Designing a nanobody against a Parabacteroides Lin1244/Lin1753-like protein

This site on the Lin1244/Lin1753-like N-terminal domain-containing protein from Parabacteroides presents a binder with a mostly helical surface rich in arginine and lysine. These side chains carry charged tips on long hydrocarbon stems, and here they lie among tryptophan, histidine and cysteine. A binder has to cover nonpolar surface while compensating each buried charge for the water it loses.

The target sequence, which may be one domain of the protein, is: MSYKENYQRMIRRNKATGYAIYDCLLKAYRKHAESMDVSGITDRDISRISEMLLVSERWIRHILCKYHLFFVITDQYYPEEEWKDEETEV

The starting nanobody is: QVKLEESGGGLVQAGGSLRLSCAASGSTDSLDLMGWFRQAPGKEREFVADIILDTGSTYYADSVKGRFTIYRDNYKNTVYLQMNSLKPEDTAVYYCNALDDLTRAEYWGQGTQVTVSS

Structure prediction before any mutation:
Amino acid sequence: MSYKENYQRMIRRNKATGYAIYDCLLKAYRKHAESMDVSGITDRDISRISEMLLVSERWIRHILCKYHLFFVITDQYYPEEEWKDEETEV
Amino acid sequence: QVKLEESGGGLVQAGGSLRLSCAASGSTDSLDLMGWFRQAPGKEREFVADIILDTGSTYYADSVKGRFTIYRDNYKNTVYLQMNSLKPEDTAVYYCNALDDLTRAEYWGQGTQVTVSS
Repeated sequence: MSYKENYQRMIRRNKATGYAIYDCLLKAYRKHAESMDVSGITDRDISRISEMLLVSERWIRHILCKYHLFFVITDQYYPEEEWKDEETEV
Repeated sequence: QVKLEESGGGLVQAGGSLRLSCAASGSTDSLDLMGWFRQAPGKEREFVADIILDTGSTYYADSVKGRFTIYRDNYKNTVYLQMNSLKPEDTAVYYCNALDDLTRAEYWGQGTQVTVSS
């Protein structure tokens, strides 16, 4: 299943809350990159998003893990689109 | 409605192992997130482990990483918690939990006592 199809499936199942969680997750990841931090999305990021959106951490982790929109390295989450869109020129 | 039944609790010596089982019955077609929580006397219930039944993705509390393993049998709607290298601080009532993916309804089992003696 393609990334776009997976995203559409996530939105259909989770509605506006799914969109908000996904948007916050991407913003957290981008903030790391902007500060030259090589880390992915951490448990601290998940806790902060949970408090901000008033949704459980279990729901956020469910979004992170069910729809193949992110992958895990060493207990941190990385978006498939940004990592998988990296091109090999040549 | 969904009913969760835990089993496998008991008394064990420190360093020992137990396997907990949680069987789901009833209207289980849209259950997807199942897991374990525990509560020691005088303490708040704490998260132990989760599994997404569809993908097999797991998540563990830091206090149990490397010692506990959650896994599933989707045909039986049963989730297991293999607990190794048990410590006295693992003593608690362990509760199975399930989340319906469509309705977000949450279900709890009755709990099973795990007692780890030194």

All structures and effects on binding described here come from a structure prediction model, and none from a laboratory experiment. Residues are numbered sequentially along each chain, without an antibody numbering scheme. Every swap is in the binder, whose three recognition loops are CDR1, CDR2 and CDR3. Each variant is made from and compared with the parent sequence, meaning the best design so far.

Problem: How does Asp54Ser, which removes a negative charge from CDR2, compare with the starting design?

Solution: It ranks better and becomes the parent sequence. The salt bridge from Asp54 to target Lys66 gives way to a hydrogen bond from serine, and binder Ile52 loses its contact with that lysine. The contacts alone do not explain the gain. Binder Asp32 already pairs with the same lysine, so perhaps a second acid does not repay the cost of shedding its water.

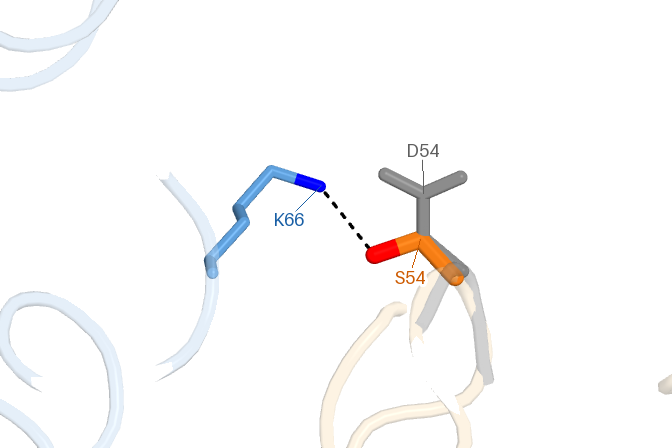
Asp54Ser beside target Lys66, with the old side chain in gray, the new one in orange and the target in blue. These views use one predicted model apiece and draw its polar contacts as dashes; only those that persist from model to model count as bonds in the text.

Problem: What follows when Gly35Trp/Asn97Tyr puts aromatic rings into CDR1 and CDR3?

Solution: The variant is a far poorer predicted binder, and the model cannot place it confidently on the target. In the parent sequence, Gly35 grazes target Arg58 and Asn97 hydrogen-bonds to it. Two bulky rings may leave that arginine too little room.

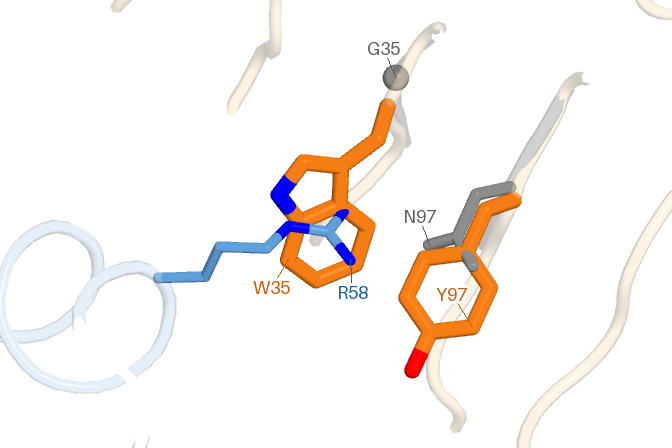
Gly35Trp/Asn97Tyr near target Arg58, overlaid on the parent's pose.

Problem: Where does Met34Val/Thr55Val, with a new valine in each of CDR1 and CDR2, rank?

Solution: It ranks better, and both swaps enter the parent sequence. Position 34 stays at the fringe of target Arg58, while Val55 rests against target Lys66 as threonine does. Binder Phe47 now meets target Arg58, binder Arg104 gains a hydrogen bond to the backbone of target Arg13, and binder Ile52 leaves target Cys65. Valine resembles threonine in shape but lacks its hydroxyl, which may suit the lysine's stem, although neither swap is tested alone.

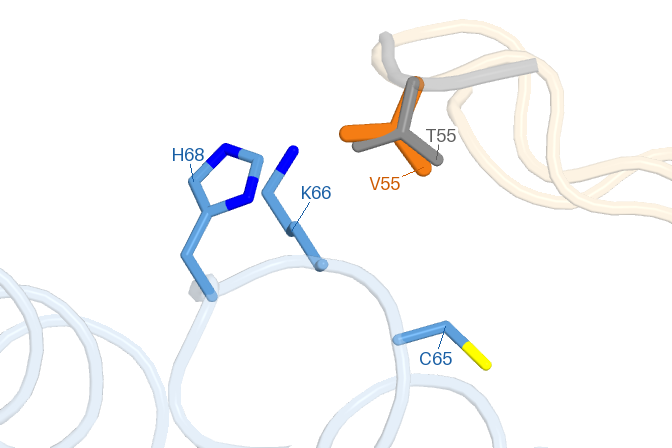
Thr55Val with target Cys65, Lys66 and His68.

Problem: How does Asp32Ser/Leu33Ala/Val55His/Leu99Phe, spanning all three loops, fare?

Solution: It ranks far worse, with no reliable bound arrangement. Asp32 normally hydrogen-bonds to target His62 and forms a salt bridge with target Lys66, which Val55 also touches. Leu33 lies against target Arg58, and Leu99 just reaches it. Losing charge pairing and nonpolar cover together is a plausible cause.

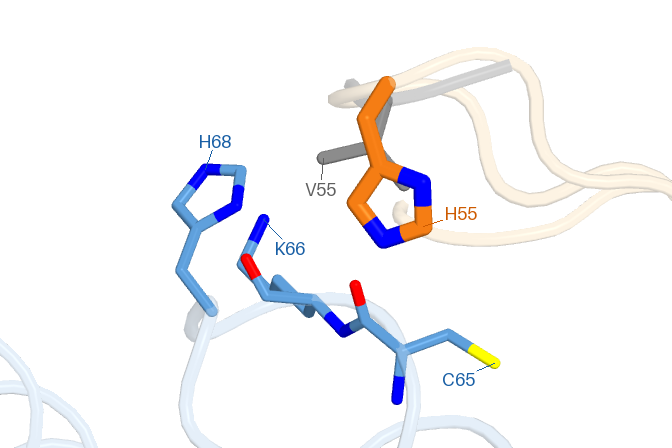
Val55His overlaid on the parent's pose, with target Cys65, Lys66 and His68.

Problem: What is the effect of Ile52Gln/Val55Leu/Ser57Met/Arg104Trp in CDR2 and CDR3?

Solution: This is a much poorer predicted binder, and its position on the target is uncertain. In the parent sequence, Ile52, Val55 and Ser57 sit against target His62, Lys66 and Cys65, respectively. Arg104 leans on target Trp59 and hydrogen-bonds to target Asn14 and the backbone of target Arg13. Tryptophan is unlikely to reproduce those bonds, but reshaping CDR2 could matter just as much.

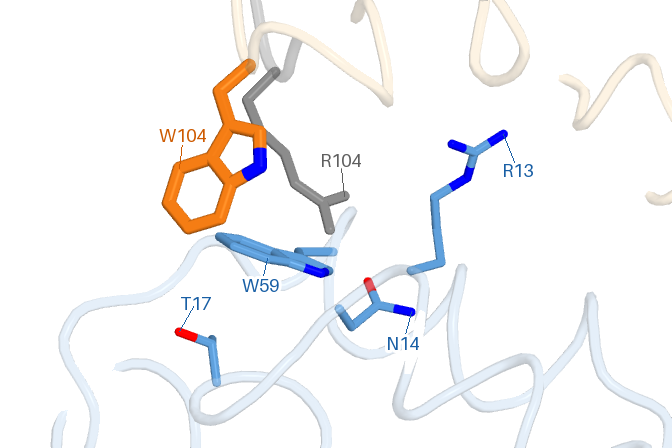
Arg104Trp overlaid on the parent's pose, near target Arg13, Asn14 and Trp59.

Problem: Does Leu33Phe/Ser57Asn, in CDR1 and CDR2, move the ranking up or down?

Solution: It ranks far worse. Phe33 keeps leucine's contact with target Arg58 and also reaches target His62, while position 57 stays against target Cys65. Binder Tyr59 gains a hydrogen bond to target Arg61. In the binder's framework, however, Phe47 parts from target Arg58 and Lys65 loses its salt bridge to target Asp75. The ring may shift how the nanobody sits, though these changes do not clearly account for so large a drop.

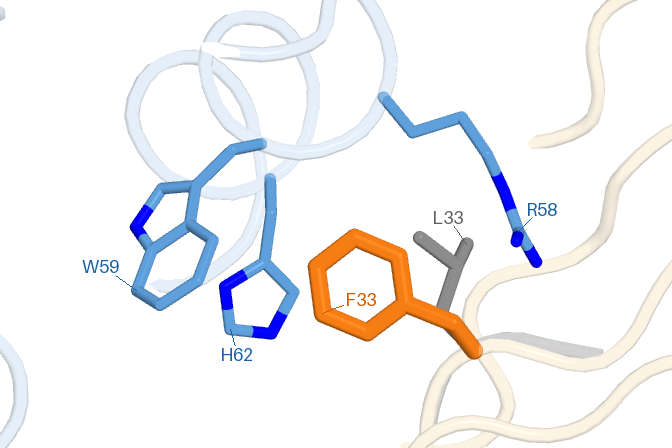
Leu33Phe with target Arg58, Trp59 and His62.

Problem: How does the CDR2 pair Ile52Leu/Ser54Val compare with the parent sequence?

Solution: It ranks much worse and yields no trustworthy complex. Leucine changes the branching of a side chain that fits against target His62, and valine cannot make serine's hydrogen bond to target Lys66. Either could be responsible.

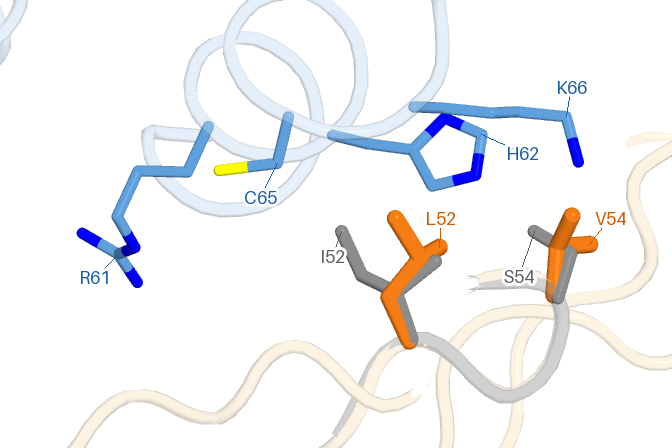
Ile52Leu/Ser54Val overlaid on the parent's pose, with target Arg61, His62, Cys65 and Lys66.

Problem: What does the single CDR3 swap Asp101Arg do?

Solution: It makes a far poorer predicted binder that the model cannot dock with confidence. Asp101 forms a salt bridge with target Arg13 in the parent sequence. Arginine removes that pairing and brings a longer, positive side chain to a positive surface, so repulsion is a likely explanation.

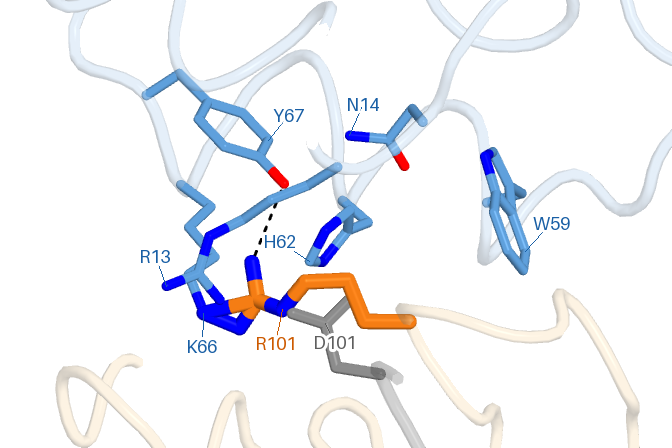
Asp101Arg among target residues including Arg13, Trp59, His62 and Lys66.

Problem: Where does Gly35Ala/Tyr59Asn/Asp101Pro/Glu106Val, which alters every loop, land?

Solution: It ranks far worse, and no dependable pose emerges. The variant gives up the salt bridge from Asp101 to target Arg13. It also removes binder Tyr59, which hydrogen-bonds to target Asp43 and lies against both that residue and target Arg61. Gly35 and Glu106 only skim target Arg58 in the parent sequence, but losing two acids may reduce the overall attraction.

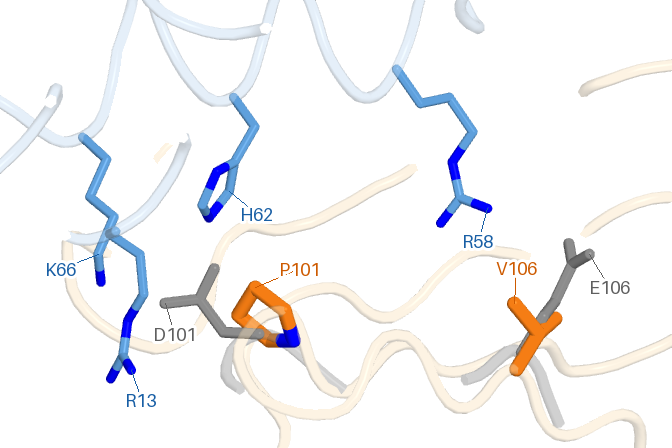
Asp101Pro/Glu106Val overlaid on the parent's pose, with target Arg13, Arg58, His62 and Lys66.

Problem: What comes of Gly35Leu/Asp50Trp/Ile52Lys/Ser54Glu in CDR1 and CDR2?

Solution: The result is a much poorer predicted binder with no credible placement. Asp50 normally forms a salt bridge with target Arg58, with Gly35 close by, so tryptophan and leucine may crowd an arginine now deprived of its partner. Lysine also replaces the nonpolar contact with target His62, and glutamate returns an acid to the position facing target Lys66.

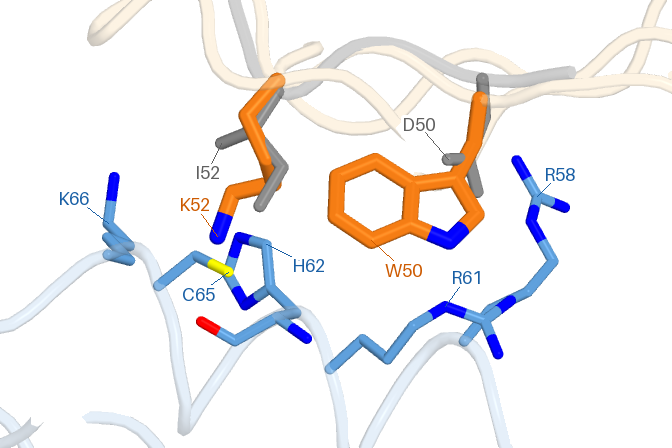
Asp50Trp/Ile52Lys overlaid on the parent's pose, with target residues including Arg58, Arg61 and His62.

Problem: How does Leu33Val/Val34Leu/Asp50Met/Ile52Thr, in the same two loops, rank?

Solution: It ranks far worse, and the complex is unresolved. Leu33, Asp50 and, marginally, Val34 all meet target Arg58 in the parent sequence, while Ile52 meets target His62. Methionine cannot replace the Asp50 salt bridge, which is a reasonable suspect, but a joint result cannot condemn each swap in it.

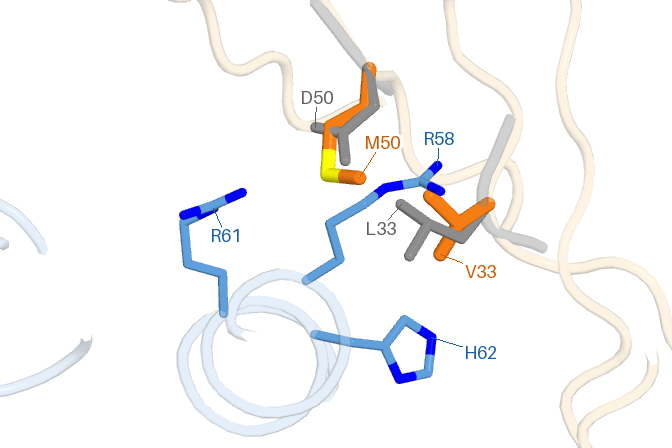
Leu33Val/Asp50Met overlaid on the parent's pose, with target Arg58, Arg61 and His62.

Problem: What happens with Leu33Pro/Tyr59Ser/Asn97Ile/Arg104Thr, spread over the three loops?

Solution: A far poorer predicted binder results, with no convincing fit to the target. The swaps replace Leu33 and Asn97 at target Arg58, Tyr59 at target Asp43 and Arg61, and Arg104 at target Arg13, Asn14 and Trp59. Packing and hydrogen bonding probably suffer across the site, and proline may also distort CDR1.

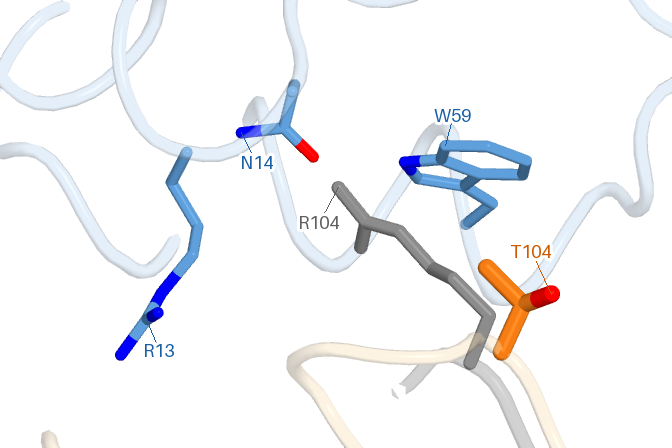
Arg104Thr overlaid on the parent's pose, with target Arg13, Asn14 and Trp59.

Problem: How does Ser30Gly in CDR1 fare?

Solution: It ranks about the same, so the parent sequence keeps serine. Neither residue makes a lasting contact with the target. The salt bridge from binder Lys65 to target Asp75 disappears, which suggests that this pairing contributes little.

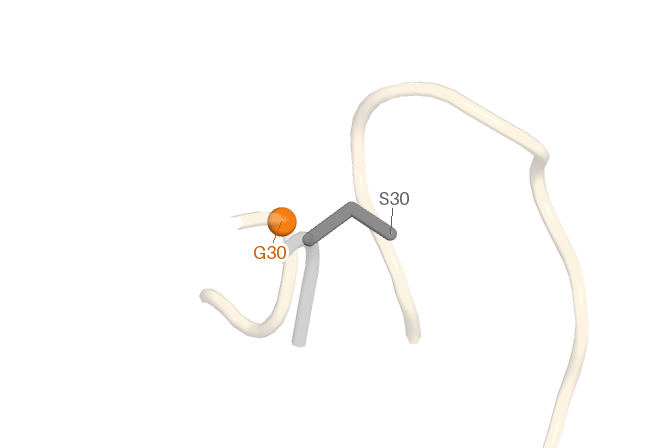
Ser30Gly, with no target residue close enough to draw.

Problem: What does Leu33His, also in CDR1, do on its own?

Solution: It ranks far worse. Histidine stays against target Arg58 and adds packing and a hydrogen bond with target His62. Binder Tyr59 and Asp101 gain hydrogen bonds to target Arg61 and His62, respectively, and binder Leu99 settles against target Arg58. Meanwhile, target His62 loses its hydrogen bond to binder Asp32 and its contact with binder Ile52, and binder Phe47 leaves target Arg58. As with phenylalanine, a ring here seems to unsettle its neighbors in ways that new contacts do not offset.

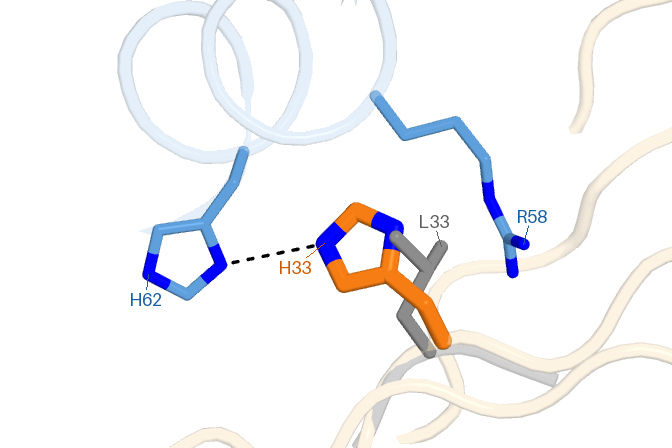
Leu33His with target Arg58 and His62.

Problem: Where does the CDR2 variant Ile52Gln/Ser54Trp stand?

Solution: It is a much poorer predicted binder, and the model finds no secure pose. Glutamine puts a flexible amide where isoleucine touches target His62, and tryptophan replaces the small hydroxyl group bonded to target Lys66. This part of the loop may have little room for longer side chains.

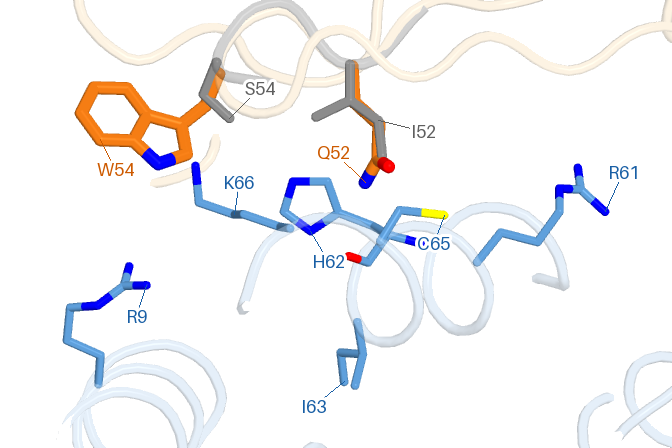
Ile52Gln/Ser54Trp overlaid on the parent's pose, with target residues including His62, Cys65 and Lys66.

Problem: What is the result of Asp50Asn/Ser54Thr, two chemically modest swaps in CDR2?

Solution: The pair ranks far worse and cannot be positioned reliably. Threonine retains a hydroxyl that could bond to target Lys66, whereas asparagine lacks the charge needed for the salt bridge to target Arg58. That points toward the charge at position 50, although threonine's extra methyl group is not ruled out.

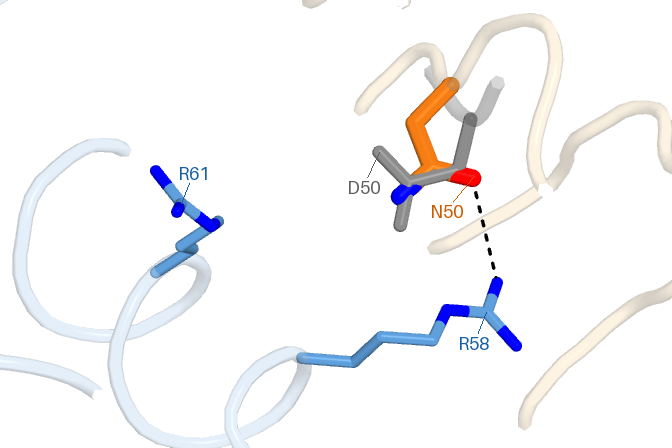
Asp50Asn with target Arg58 and Arg61.

Problem: How does Val34Met/Ile52Thr/Leu99Ile/Leu102Asp, touching all three loops, compare?

Solution: It is a better predicted binder and becomes the parent sequence. Where Leu102 only brushes target Arg13, Asp102 forms a salt bridge. Position 99 trades a glancing contact with target Arg58 for packing against target Trp59. Thr52 stays against target His62, adds a hydrogen bond to it and reaches target Lys66, while the restored Met34 remains peripheral.

Nearby, binder Asp32 exchanges its hydrogen bond to target His62 for packing, Asp50 nestles against target Arg58, and Tyr59 hydrogen-bonds to target Arg61. Binder Ser54 and Arg104 lose their hydrogen bonds to target Lys66 and Arg13, respectively. Better polar pairing plausibly helps, but no single swap can take the credit. Ile52Thr also appears in an earlier, far worse variant, so its companions evidently matter.

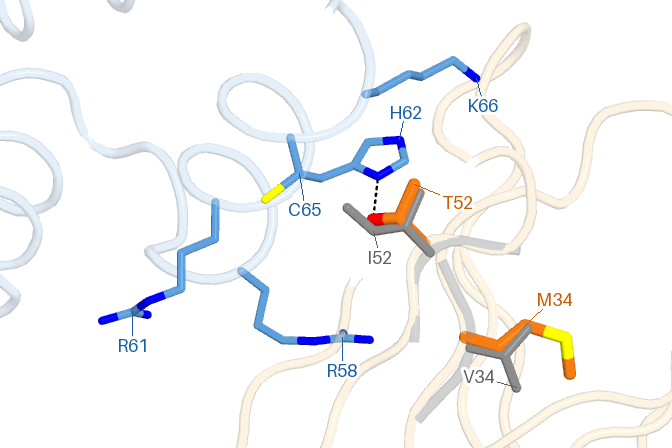
Val34Met/Ile52Thr with target residues including Arg58, His62 and Lys66.

Problem: What does Asp32Glu/Arg104Ala, in CDR1 and CDR3, do to this parent sequence?

Solution: It ranks far worse, lacks a well-defined pose and is not kept. Asp32 touches target His62 and pairs with target Lys66, and glutamate preserves the charge but extends its reach. Alanine removes most of the side chain that covers target Trp59. Altered geometry, lost packing or both could explain the fall.

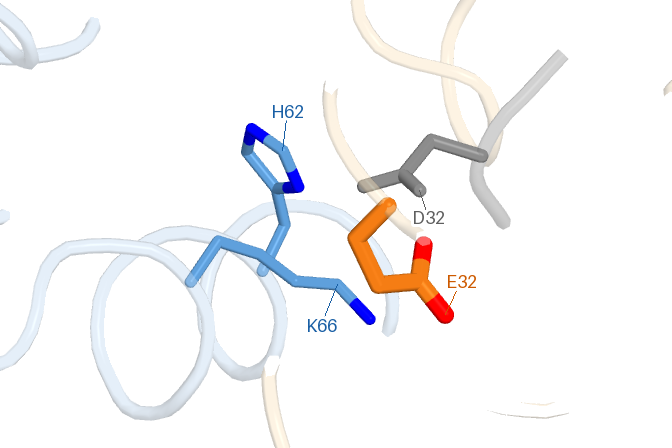
Asp32Glu with target His62 and Lys66.

The best design overall differs from the start by Ile52Thr/Asp54Ser/Thr55Val/Leu99Ile/Leu102Asp. It ranks far better than the starting nanobody, and its interface is predicted with moderate confidence.

Its sequence is: QVKLEESGGGLVQAGGSLRLSCAASGSTDSLDLMGWFRQAPGKEREFVADITLSVGSTYYADSVKGRFTIYRDNYKNTVYLQMNSLKPEDTAVYYCNAIDDDTRAEYWGQGTQVTVSS

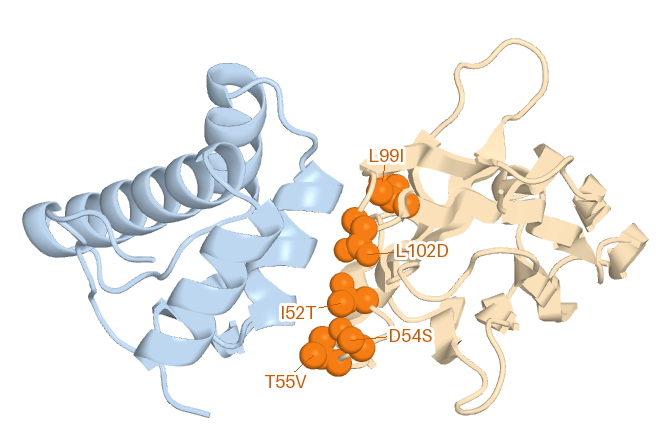
The whole final complex, with the target in pale blue, the binder in pale orange and the side chains that differ from the start as orange spheres.

The predictions favor a binder that meets this target's positive charges with well-placed acids. In the best design, Asp50 and Glu106 pair with target Arg58, Asp32 and Asp101 with target Lys66, and Asp102 with target Arg13, the earlier partner of Asp101. Placement appears to matter more than total charge, since serine ranks better than aspartate at position 54.

Around those pairs, the predictions favor close packing and a few polar partners. Binder Leu33, Phe37 and the amide of Asn97 surround target Arg58. Compact Thr52, Val55 and Ser57 line target His62, Lys66 and Cys65, the ring and hydroxyl of Tyr59 span target Asp43 and Arg61, and Ile99 and the long Arg104 cover target Trp59.

The clearest things to avoid are arginine at binder position 101 and histidine at 33, each tested alone. Combined swaps argue less directly against removing the charge at 50, enlarging Gly35, or replacing Asp32, Tyr59, Asn97 or Arg104.